The target is a DUF2147 domain-containing protein from Sphingomonas.

Target sequence: MSLPLLLALALVPSDLPSGTGLEGHWRNPSETVVIVIGPCGTELCGRVQWASEKATVDARKGGTDPLVGATLLSRIVARGPNRWDARLFVPDLNRTSKAQLRVAPSGTLKVTGCAVGRMICKSQIWTRTEPR

Starting antibody Fv, with heavy (HC) and light (LC) chains each numbered sequentially: VH: EVQLVQSGAEVKKPGASVKVSCEASGYTLTDYLMNWVRQATGQGPEWMGWMFDEDVPPGYAQKFQGRVTLTGDTSISTAYMELSSLRSEDTAVYYCARLNPNGKRTGFLYLDLWGRGTLVTVSS VL: DIVMTQSPSILSASVGDRVTITCRASQTIDKRLAWYQQKPAEAPKLLIYKASTLHSGVPSRFSGSGSGTEFTLTISSLQPDDFGIYYCQQNRLSGSNFGQGTKVEIK

Co-folded model of the target and the binder:
Amino acid sequence: MSLPLLLALALVPSDLPSGTGLEGHWRNPSETVVIVIGPCGTELCGRVQWASEKATVDARKGGTDPLVGATLLSRIVARGPNRWDARLFVPDLNRTSKAQLRVAPSGTLKVTGCAVGRMICKSQIWTRTEPR
Amino acid sequence: EVQLVQSGAEVKKPGASVKVSCEASGYTLTDYLMNWVRQATGQGPEWMGWMFDEDVPPGYAQKFQGRVTLTGDTSISTAYMELSSLRSEDTAVYYCARLNPNGKRTGFLYLDLWGRGTLVTVSS
Amino acid sequence: DIVMTQSPSILSASVGDRVTITCRASQTIDKRLAWYQQKPAEAPKLLIYKASTLHSGVPSRFSGSGSGTEFTLTISSLQPDDFGIYYCQQNRLSGSNFGQGTKVEIK
Repeated sequence: MSLPLLLALALVPSDLPSGTGLEGHWRNPSETVVIVIGPCGTELCGRVQWASEKATVDARKGGTDPLVGATLLSRIVARGPNRWDARLFVPDLNRTSKAQLRVAPSGTLKVTGCAVGRMICKSQIWTRTEPR
Repeated sequence: EVQLVQSGAEVKKPGASVKVSCEASGYTLTDYLMNWVRQATGQGPEWMGWMFDEDVPPGYAQKFQGRVTLTGDTSISTAYMELSSLRSEDTAVYYCARLNPNGKRTGFLYLDLWGRGTLVTVSS
Repeated sequence: DIVMTQSPSILSASVGDRVTITCRASQTIDKRLAWYQQKPAEAPKLLIYKASTLHSGVPSRFSGSGSGTEFTLTISSLQPDDFGIYYCQQNRLSGSNFGQGTKVEIK
């Protein structure tokens, strides 16, 4: 008589950090914009917390005014550990594209934006920063 | 042990190119950025640029724009600095240094891990 | 382009002395300043970042202060291991600059 040994499943803690690694404040490489990624209703989104005069002028030329408070990242969907899909709005071009997000443990955020209907993608590194 | 291992010293003639390698050991290369800094004898350090991975365009110091190429091979945890059209004033020790964005807290940038340096001598 | 200017260029001091090194940025860098120590034939080592935060393992006799354009590194009681060259650095992904250095040598 042998009963099959049931494999004990490890339970994931009920308080897992929501949006681990992605939530927080991020600045672009030129340090002209800081976004905050956090809850927007039932989803995560990235909104401009601070922008330089240059970034504000460029966004206004593309039809976005004010730039501060504008949503740049939306429809954020997890695709694996430290990886997400999102929609990226580029204010100075007045364009939306698909984006892929990846966070490194050290506090870098790789943002890859691709043109809709195109295979051309561009990548940037954003760095974690303190709130403004 | 966390360390950066650089390729050996090089002697070059004016007009040649040099490619210095930097292998990251004890951590994942793409968890951080890699900086390149050179230092001529008796001078202060001089920042050359940064790189991340094969997809992200590197950032270059204006002085070196057009002569320096920063690349990497993440499959072997190795970053590279190539400097072309060498001149005698390019004689220096070349360092790779890990750029720490200060993880999850502050976002202030600093170079917390340095390679031992690679001496590049340019002489006719 | 941000120019980092250190003073003095050379500082002669005795063991036990209080040593102050200054670094001036040509434009505001907020607290985006790091200090490094370099000994002969060695790579620089990080001492302080964010103008005043000690890096792990750095002795408490080292301290940094300042914001904007003026910064200081202070060694409260100089030890034999502290002789060498000190560099300040402003660091941004858009560009980074080091000071020309301050040599601290035995009087």

All structures are models, and every gain, loss or retention of binding is computed rather than measured.

## Design 1

HC D55N + T106V is predicted to be strongly deleterious relative to the starting design, the first parent. In the parent, HC Asp55 in CDR-H2 forms a salt bridge with target Lys110, and HC Thr106 in CDR-H3 rests against target Glu130. The mutations remove a charge and a hydroxyl, but the variant cannot be placed reliably, so its contacts are unknown.

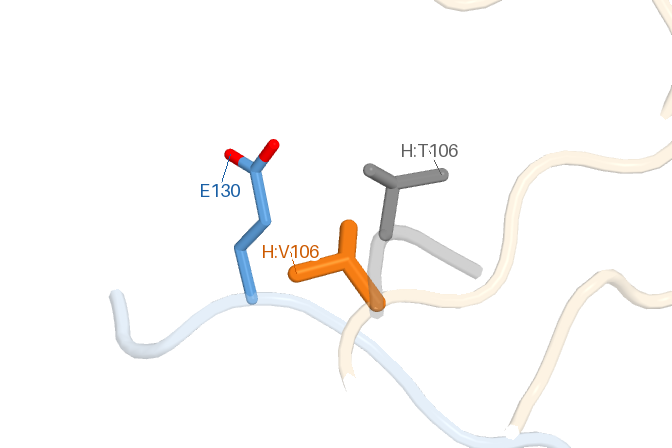
HC T106V beside target Glu130, with the old side chain gray, the new one orange and target residues blue. Here and below, any dashes link polar atoms that lie close in one sampled model; the text goes by what most predictions agree on, which may be fewer bonds.

## Design 2

HC T30S + V56I + T106N + LC L93F is far inferior by the score. The parent's HC Val56 lies against target Lys110, Ser123 and Ile125, and LC Leu93 against target Pro29. Larger residues might crowd these sites, although no dependable model emerges to separate this from the two threonine replacements.

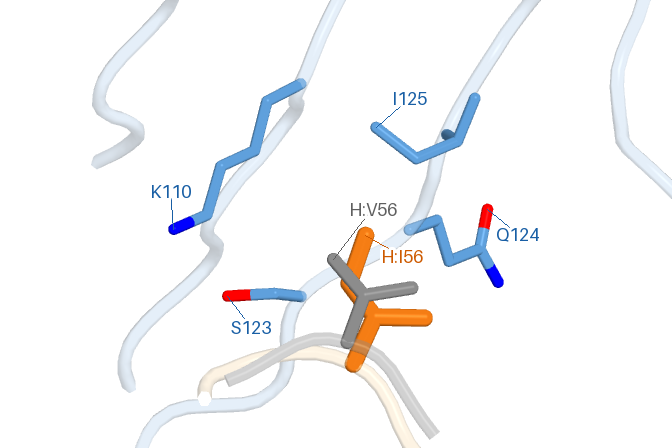
HC V56I laid onto the parent's pose, with target Lys110, Ser123, Gln124 and Ile125.

## Design 3

HC T106V + LC N91H is predicted to be very damaging, and the binding arrangement is unresolved. LC Asn91 has no persistent target contact in the parent, whereas HC Thr106 meets target Glu130. The threonine is therefore the more direct suspect, though histidine could disturb CDR-L3.

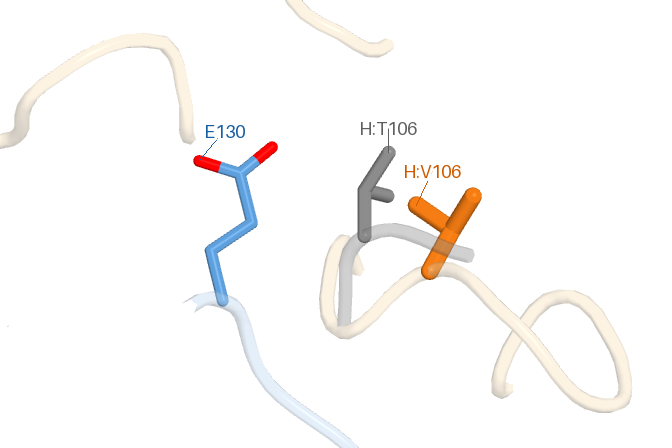
HC T106V next to target Glu130.

## Design 4

HC V56T + P101A is predicted to be beneficial and becomes the parent. HC Thr56 keeps valine's contacts with target Ser123 and Ile125 but leaves Lys110. HC Pro101 simply rested on target Ser106, whereas alanine forms a backbone hydrogen bond with it and touches target Gly107. Replacing proline frees a backbone NH and relaxes the loop, which may favor this pairing.

Elsewhere, HC Asp31 gains a backbone bond to target Ser106, HC Trp50 reaches target Ile125, and HC Phe52 reaches target Lys110. LC Arg92 loses its salt bridge with target Glu31. Neither mutation can be credited alone.

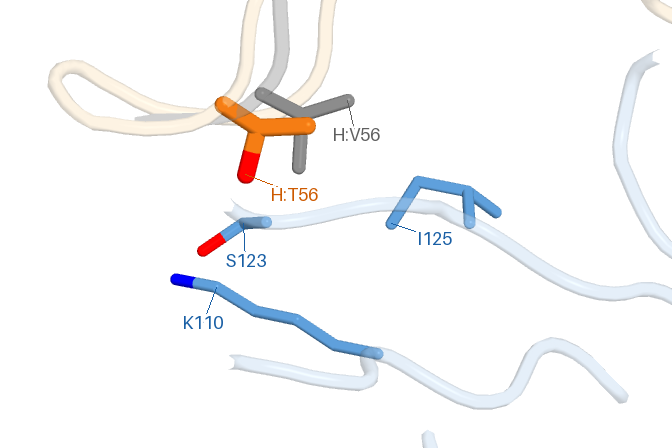
HC V56T with target Lys110, Ser123 and Ile125.

## Design 5

HC L33P + P57E + N102A + LC S94N is superior by the score, and all four mutations carry forward into the new parent. HC Glu57 forms a backbone hydrogen bond with target Ser123, which proline only grazed, suggesting a benefit from the main chain more than the charge. LC Asn94 sits more firmly on target Pro29 than serine did. HC Thr30 and Asp31 also engage target Arg102, through a backbone hydrogen bond and a salt bridge respectively.

These gains come with losses. HC Pro33 gives up leucine's packing against target Thr108 and Ile125, and HC positions 102 and 103 lose their backbone bonds to target Ser106. The advantage belongs to the set as a whole.

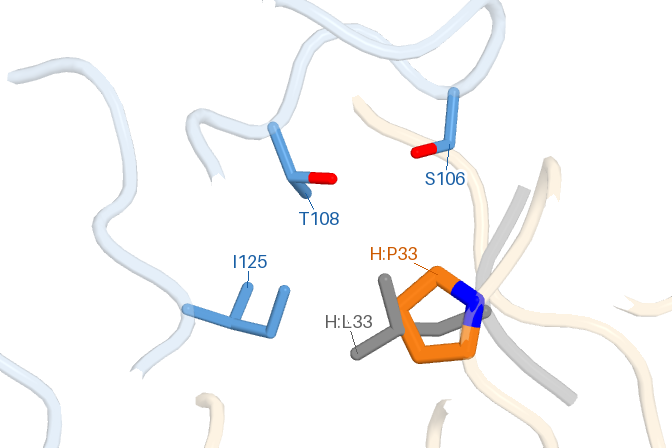
HC L33P near target Ser106, Thr108 and Ile125.

## Design 6

For HC D31R + E57D + G107P + L109Y, the predicted effect is severely deleterious, with no trustworthy placement. Arginine puts a positive charge where HC Asp31 paired with target Arg102. Proline restricts the backbone at HC Gly107, which hydrogen bonds to the main chain of target Arg128. Either could plausibly disrupt the interface.

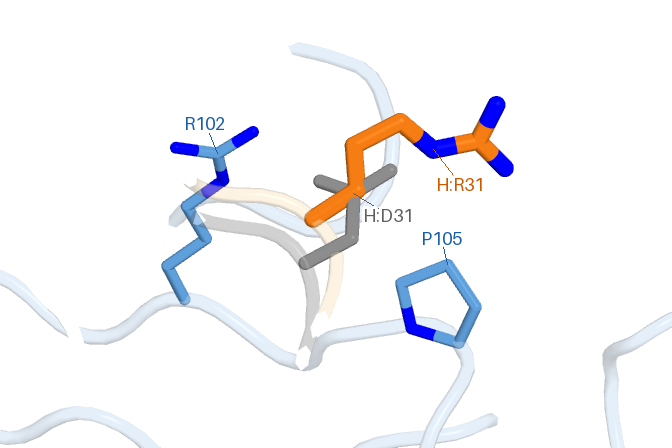
HC D31R with target Arg102 and Pro105.

## Design 7

HC D31Y + A101G + G103R + T106N is inferior to the parent by the score. HC Tyr31 preserves the contacts with target Pro105 and Ser106 but loses the Arg102 salt bridge. HC Gly101 keeps its backbone bond but loses contact with target Gly107, and HC Asn106 only skims target Glu130, to which threonine hydrogen bonded. New contacts from HC Arg103 to target Pro105 and Arg128 apparently do not compensate.

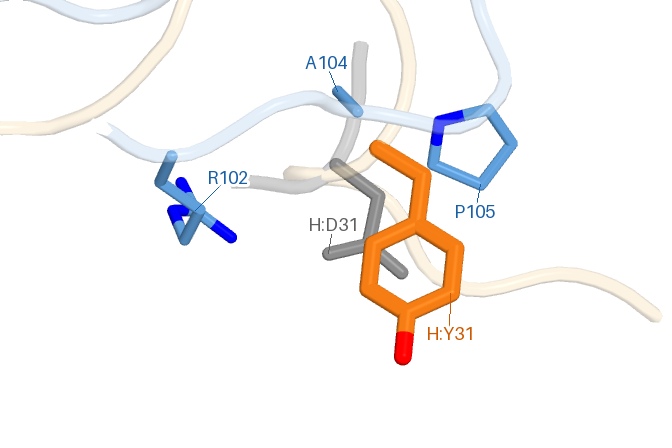
HC D31Y with target Arg102, Ala104 and Pro105.

## Design 8

HC D31H + D53H + A101T + LC N94M is predicted to be highly damaging. The parent's HC Asp31 and Asp53 pair with target Arg102 and Lys110 respectively, and mostly uncharged histidines would be poor substitutes. This remains an inference, since the variant's position on the target is uncertain.

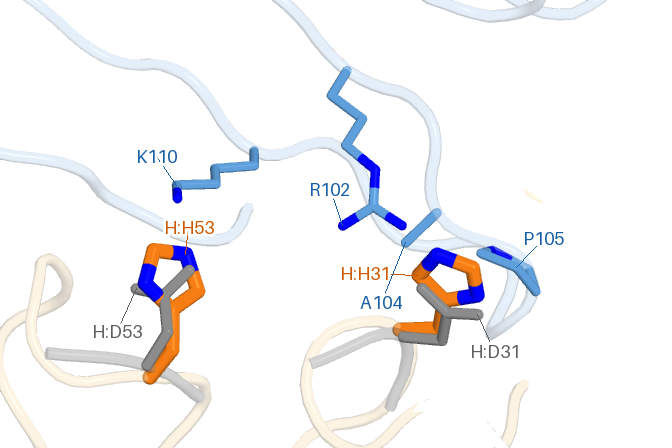
HC D31H + D53H overlaid on the parent's pose, with target Arg102, Ala104, Pro105 and Lys110.

## Design 9

By the score, HC F52A + L99V + G107L + LC R32K is much inferior, and no reliable complex is obtained. Alanine removes the HC Phe52 ring that covers target Lys110 and Ile125, while leucine adds bulk where HC Gly107 approaches target Arg128. Lysine keeps the charge of LC Arg32 but may not reproduce its salt bridge with target Glu31.

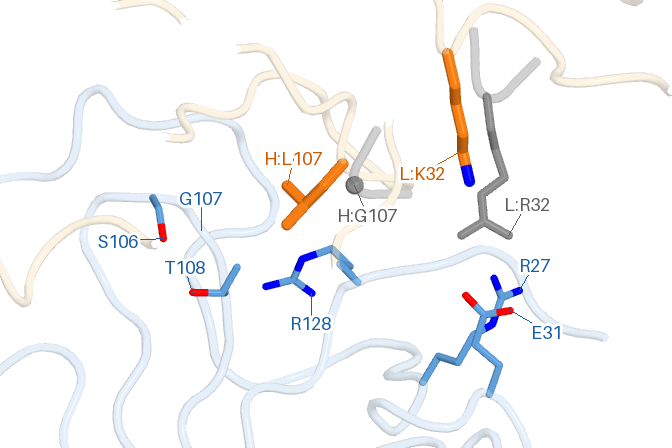
HC G107L + LC R32K with target Arg27, Glu31, Ser106, Gly107, Thr108 and Arg128.

## Design 10

HC D31L + L99R + A101I + L109T is predicted to be strongly deleterious. HC Leu31 contacts target Ala104 and Pro105 but cannot form the Arg102 salt bridge. HC Ile101 touches more of the target than alanine did, yet loses the backbone bond to Ser106, and HC Thr106 disengages from target Glu130. HC positions 99 and 109 make little contact before or after. Added nonpolar contact seems a poor exchange for these polar interactions.

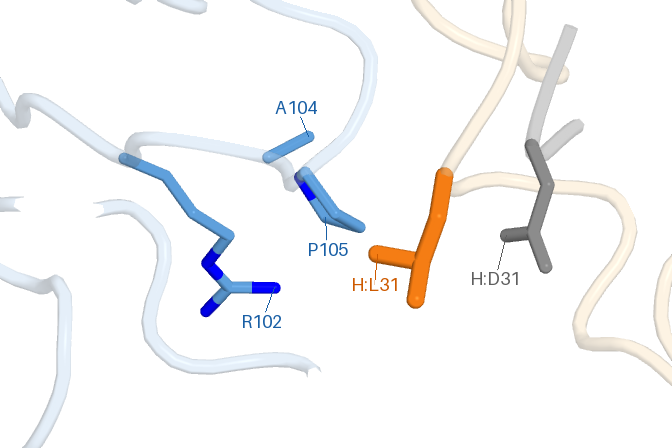
HC D31L with target Arg102, Ala104 and Pro105.

## Design 11

HC D55N + T106V, now applied to the Design 5 parent, is far inferior by the score. HC Asn55 reduces the salt bridge with target Lys110 to a hydrogen bond and keeps only the backbone bond to target Ser123. HC Val106 still rests on target Thr129 and Glu130 but cannot donate threonine's hydrogen bond. LC Arg32 also switches from target Glu31 to Glu130. Similar shape appears insufficient without the charge and the hydroxyl.

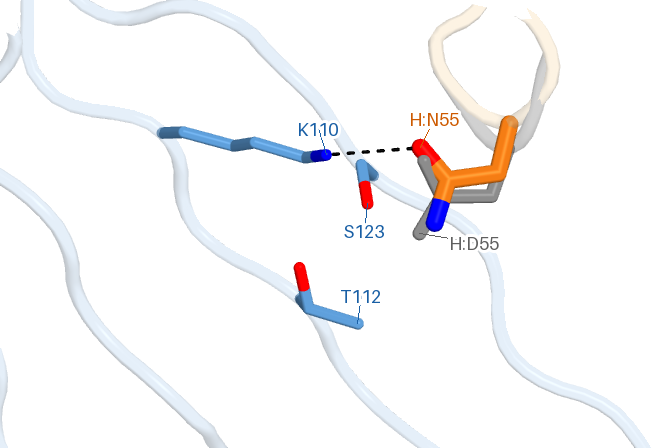
HC D55N with target Lys110, Thr112 and Ser123.

## Design 12

The combination HC M34I + F52N + K104R + G107S is predicted to be very damaging. HC Asn52 retains contact with target Ile125 but loses Lys110. HC Ser107 keeps the backbone bond to target Arg128 and adds contacts there and at Thr127, but neighboring HC Thr106 loses its packing against target Glu130. HC positions 34 and 104 remain peripheral. Loss of the aromatic ring and a shift in CDR-H3 may both contribute.

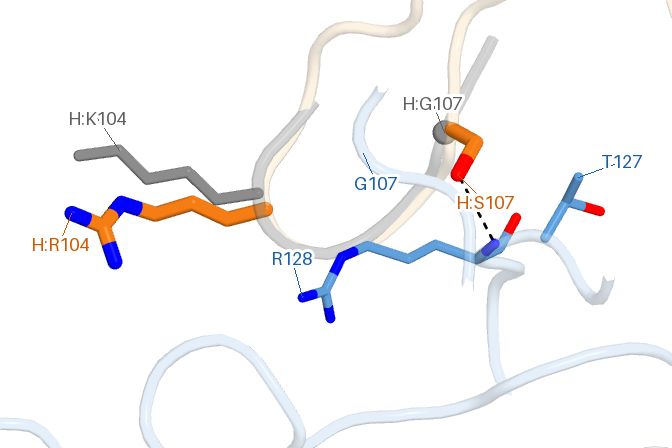
HC G107S + K104R with target Gly107, Thr127 and Arg128.

## Design 13

HC T30R + Y32P + F52K + LC L93Q scores as markedly inferior, and its docking is unresolved. It removes the HC Tyr32 ring from target Pro105 and Ser106 and makes LC position 93 polar beside target Pro29 and Ile125. It also introduces positive charges near target Arg102 and Lys110, where repulsion is plausible.

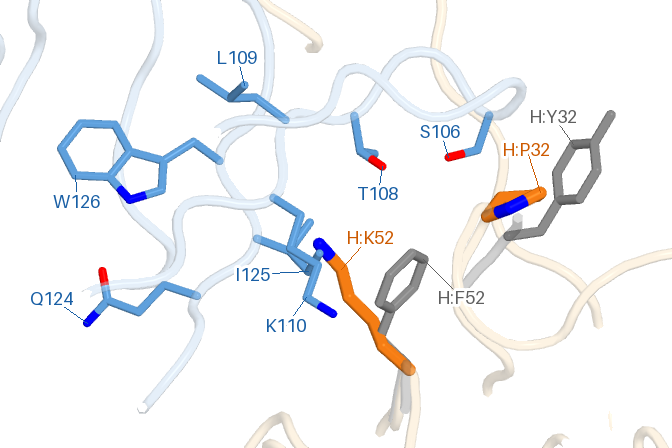
HC F52K + Y32P superposed on the parent's pose, with target Ser106, Thr108, Lys110 and Ile125 among the residues drawn.

## Design 14

HC T28I + T106V is predicted to be deleterious. HC position 28 has no lasting target contact as either residue. HC Val106 keeps its packing but loses the hydrogen bond to target Glu130, while LC Asp30 comes close to that like charge and LC Arg32 loses its salt bridge. The missing hydroxyl is the likelier cause, although it is not tested alone.

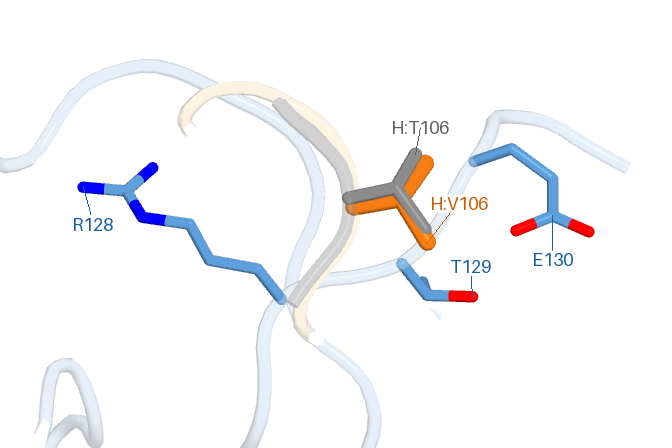
HC T106V with target Arg128, Thr129 and Glu130.

## Design 15

HC D31N + F52W + A101Q + LC R92K is greatly inferior by the score. HC Trp52 covers more of the target than phenylalanine, adding Ala104, Thr108 and Leu109. However, HC Asn31 and LC Lys92 lose the salt bridges to target Arg102 and Glu31 respectively. HC Gln101 trades the backbone bond to target Ser106 for bonds to Gly107 and Arg128. Any benefit of the larger ring is apparently outweighed.

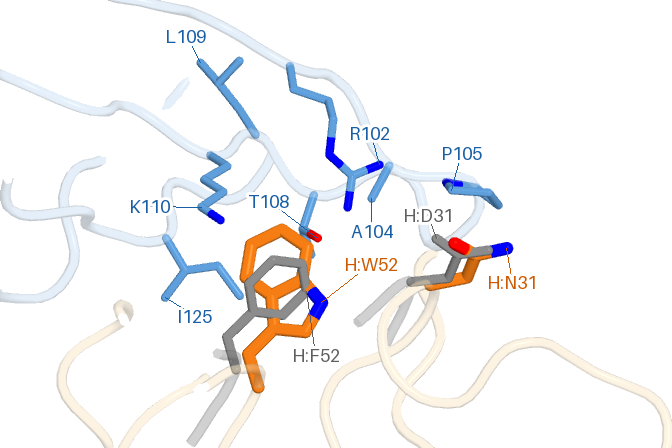
HC F52W + D31N with target Arg102, Ala104, Pro105, Thr108, Leu109, Lys110 and Ile125.

## Design 16

HC D55N + LC K31D is predicted to be damaging. As in Design 11, HC Asn55 loses the salt bridge with target Lys110 and the side-chain bond to Ser123. LC position 31 stays out of steady contact, though its charge reversal could act indirectly: LC Lys50 now pairs with target Glu130, and HC Thr106 loses its hydrogen bond there. The result is consistent with a preference for aspartate at HC position 55.

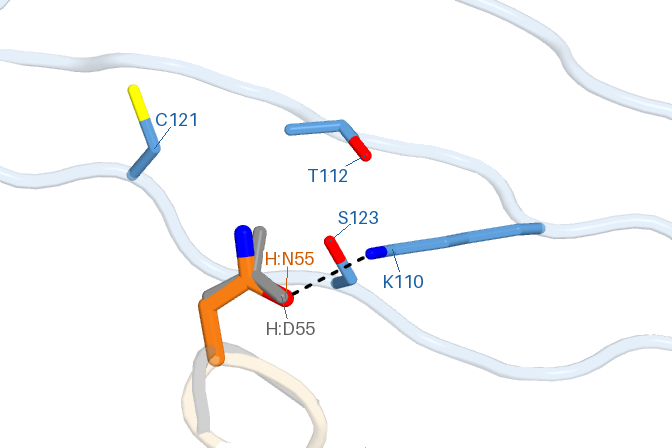
HC D55N with target Lys110, Thr112, Cys121 and Ser123.

## Design 17

The prediction for HC F52N + D55N + R105G + LC N94S is strongly deleterious, and the complex cannot be modelled with confidence. Target Lys110 would lose both an aromatic neighbor and an acidic partner. Glycine may also loosen CDR-H3, and LC Ser94 restores a residue that earlier only brushed target Pro29.

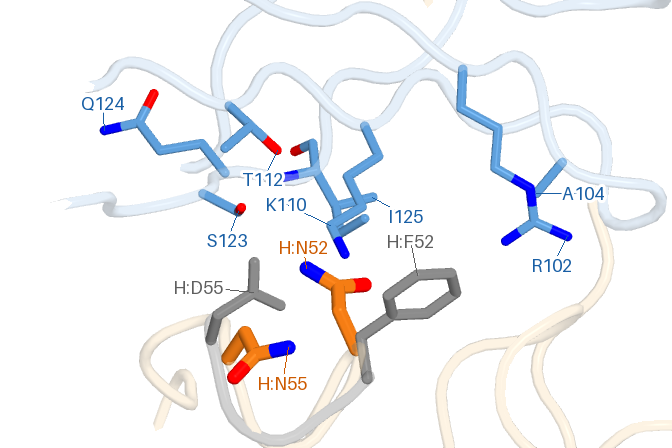
HC F52N + D55N placed on the parent's pose, with target Lys110, Ser123 and Ile125 among the residues drawn.

## What the predictions favor

Design 5 is the best overall. It carries HC L33P + V56T + P57E + P101A + N102A + LC S94N, has a confidently modelled interface and is far superior to the starting design by the score.

Final sequence: VH: EVQLVQSGAEVKKPGASVKVSCEASGYTLTDYPMNWVRQATGQGPEWMGWMFDEDTEPGYAQKFQGRVTLTGDTSISTAYMELSSLRSEDTAVYYCARLNAAGKRTGFLYLDLWGRGTLVTVSS VL: DIVMTQSPSILSASVGDRVTITCRASQTIDKRLAWYQQKPAEAPKLLIYKASTLHSGVPSRFSGSGSGTEFTLTISSLQPDDFGIYYCQQNRLNGSNFGQGTKVEIK

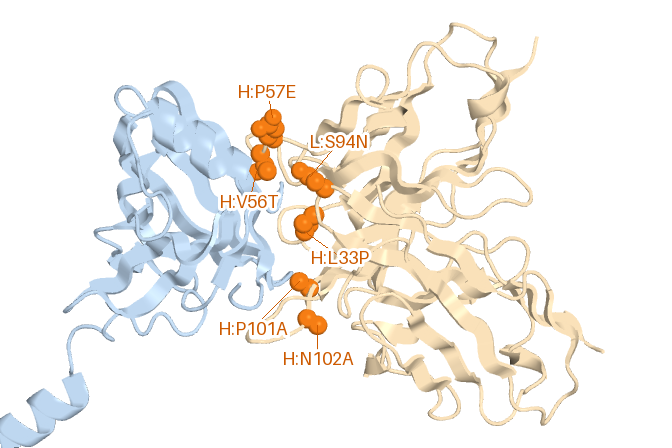
The final complex, with the target pale blue, the binder pale orange and side chains that differ from the start as orange spheres.

Because every design combines mutations, preferences at single positions are inferred. The predictions favor complementary charges: HC Asp31 opposite target Arg102, HC Asp53 and Asp55 at target Lys110, and LC Arg32 and Arg92 at target Glu31. They also favor the hydroxyl of HC Thr106 beside target Glu130.

Backbone pairing matters in the models too, with HC Ala101 meeting target Ser106, HC Glu57 meeting target Ser123 and HC Gly107 meeting target Arg128. Nonpolar cover comes from HC Tyr32 on target Pro105, HC Trp50 and Phe52 on target Ile125, and LC Leu93 on target Pro29.

The predictions argue against neutralizing the aspartates, replacing HC Thr106 or Phe52, enlarging HC positions 101 and 107, and adding contact area at the expense of salt bridges or backbone hydrogen bonds.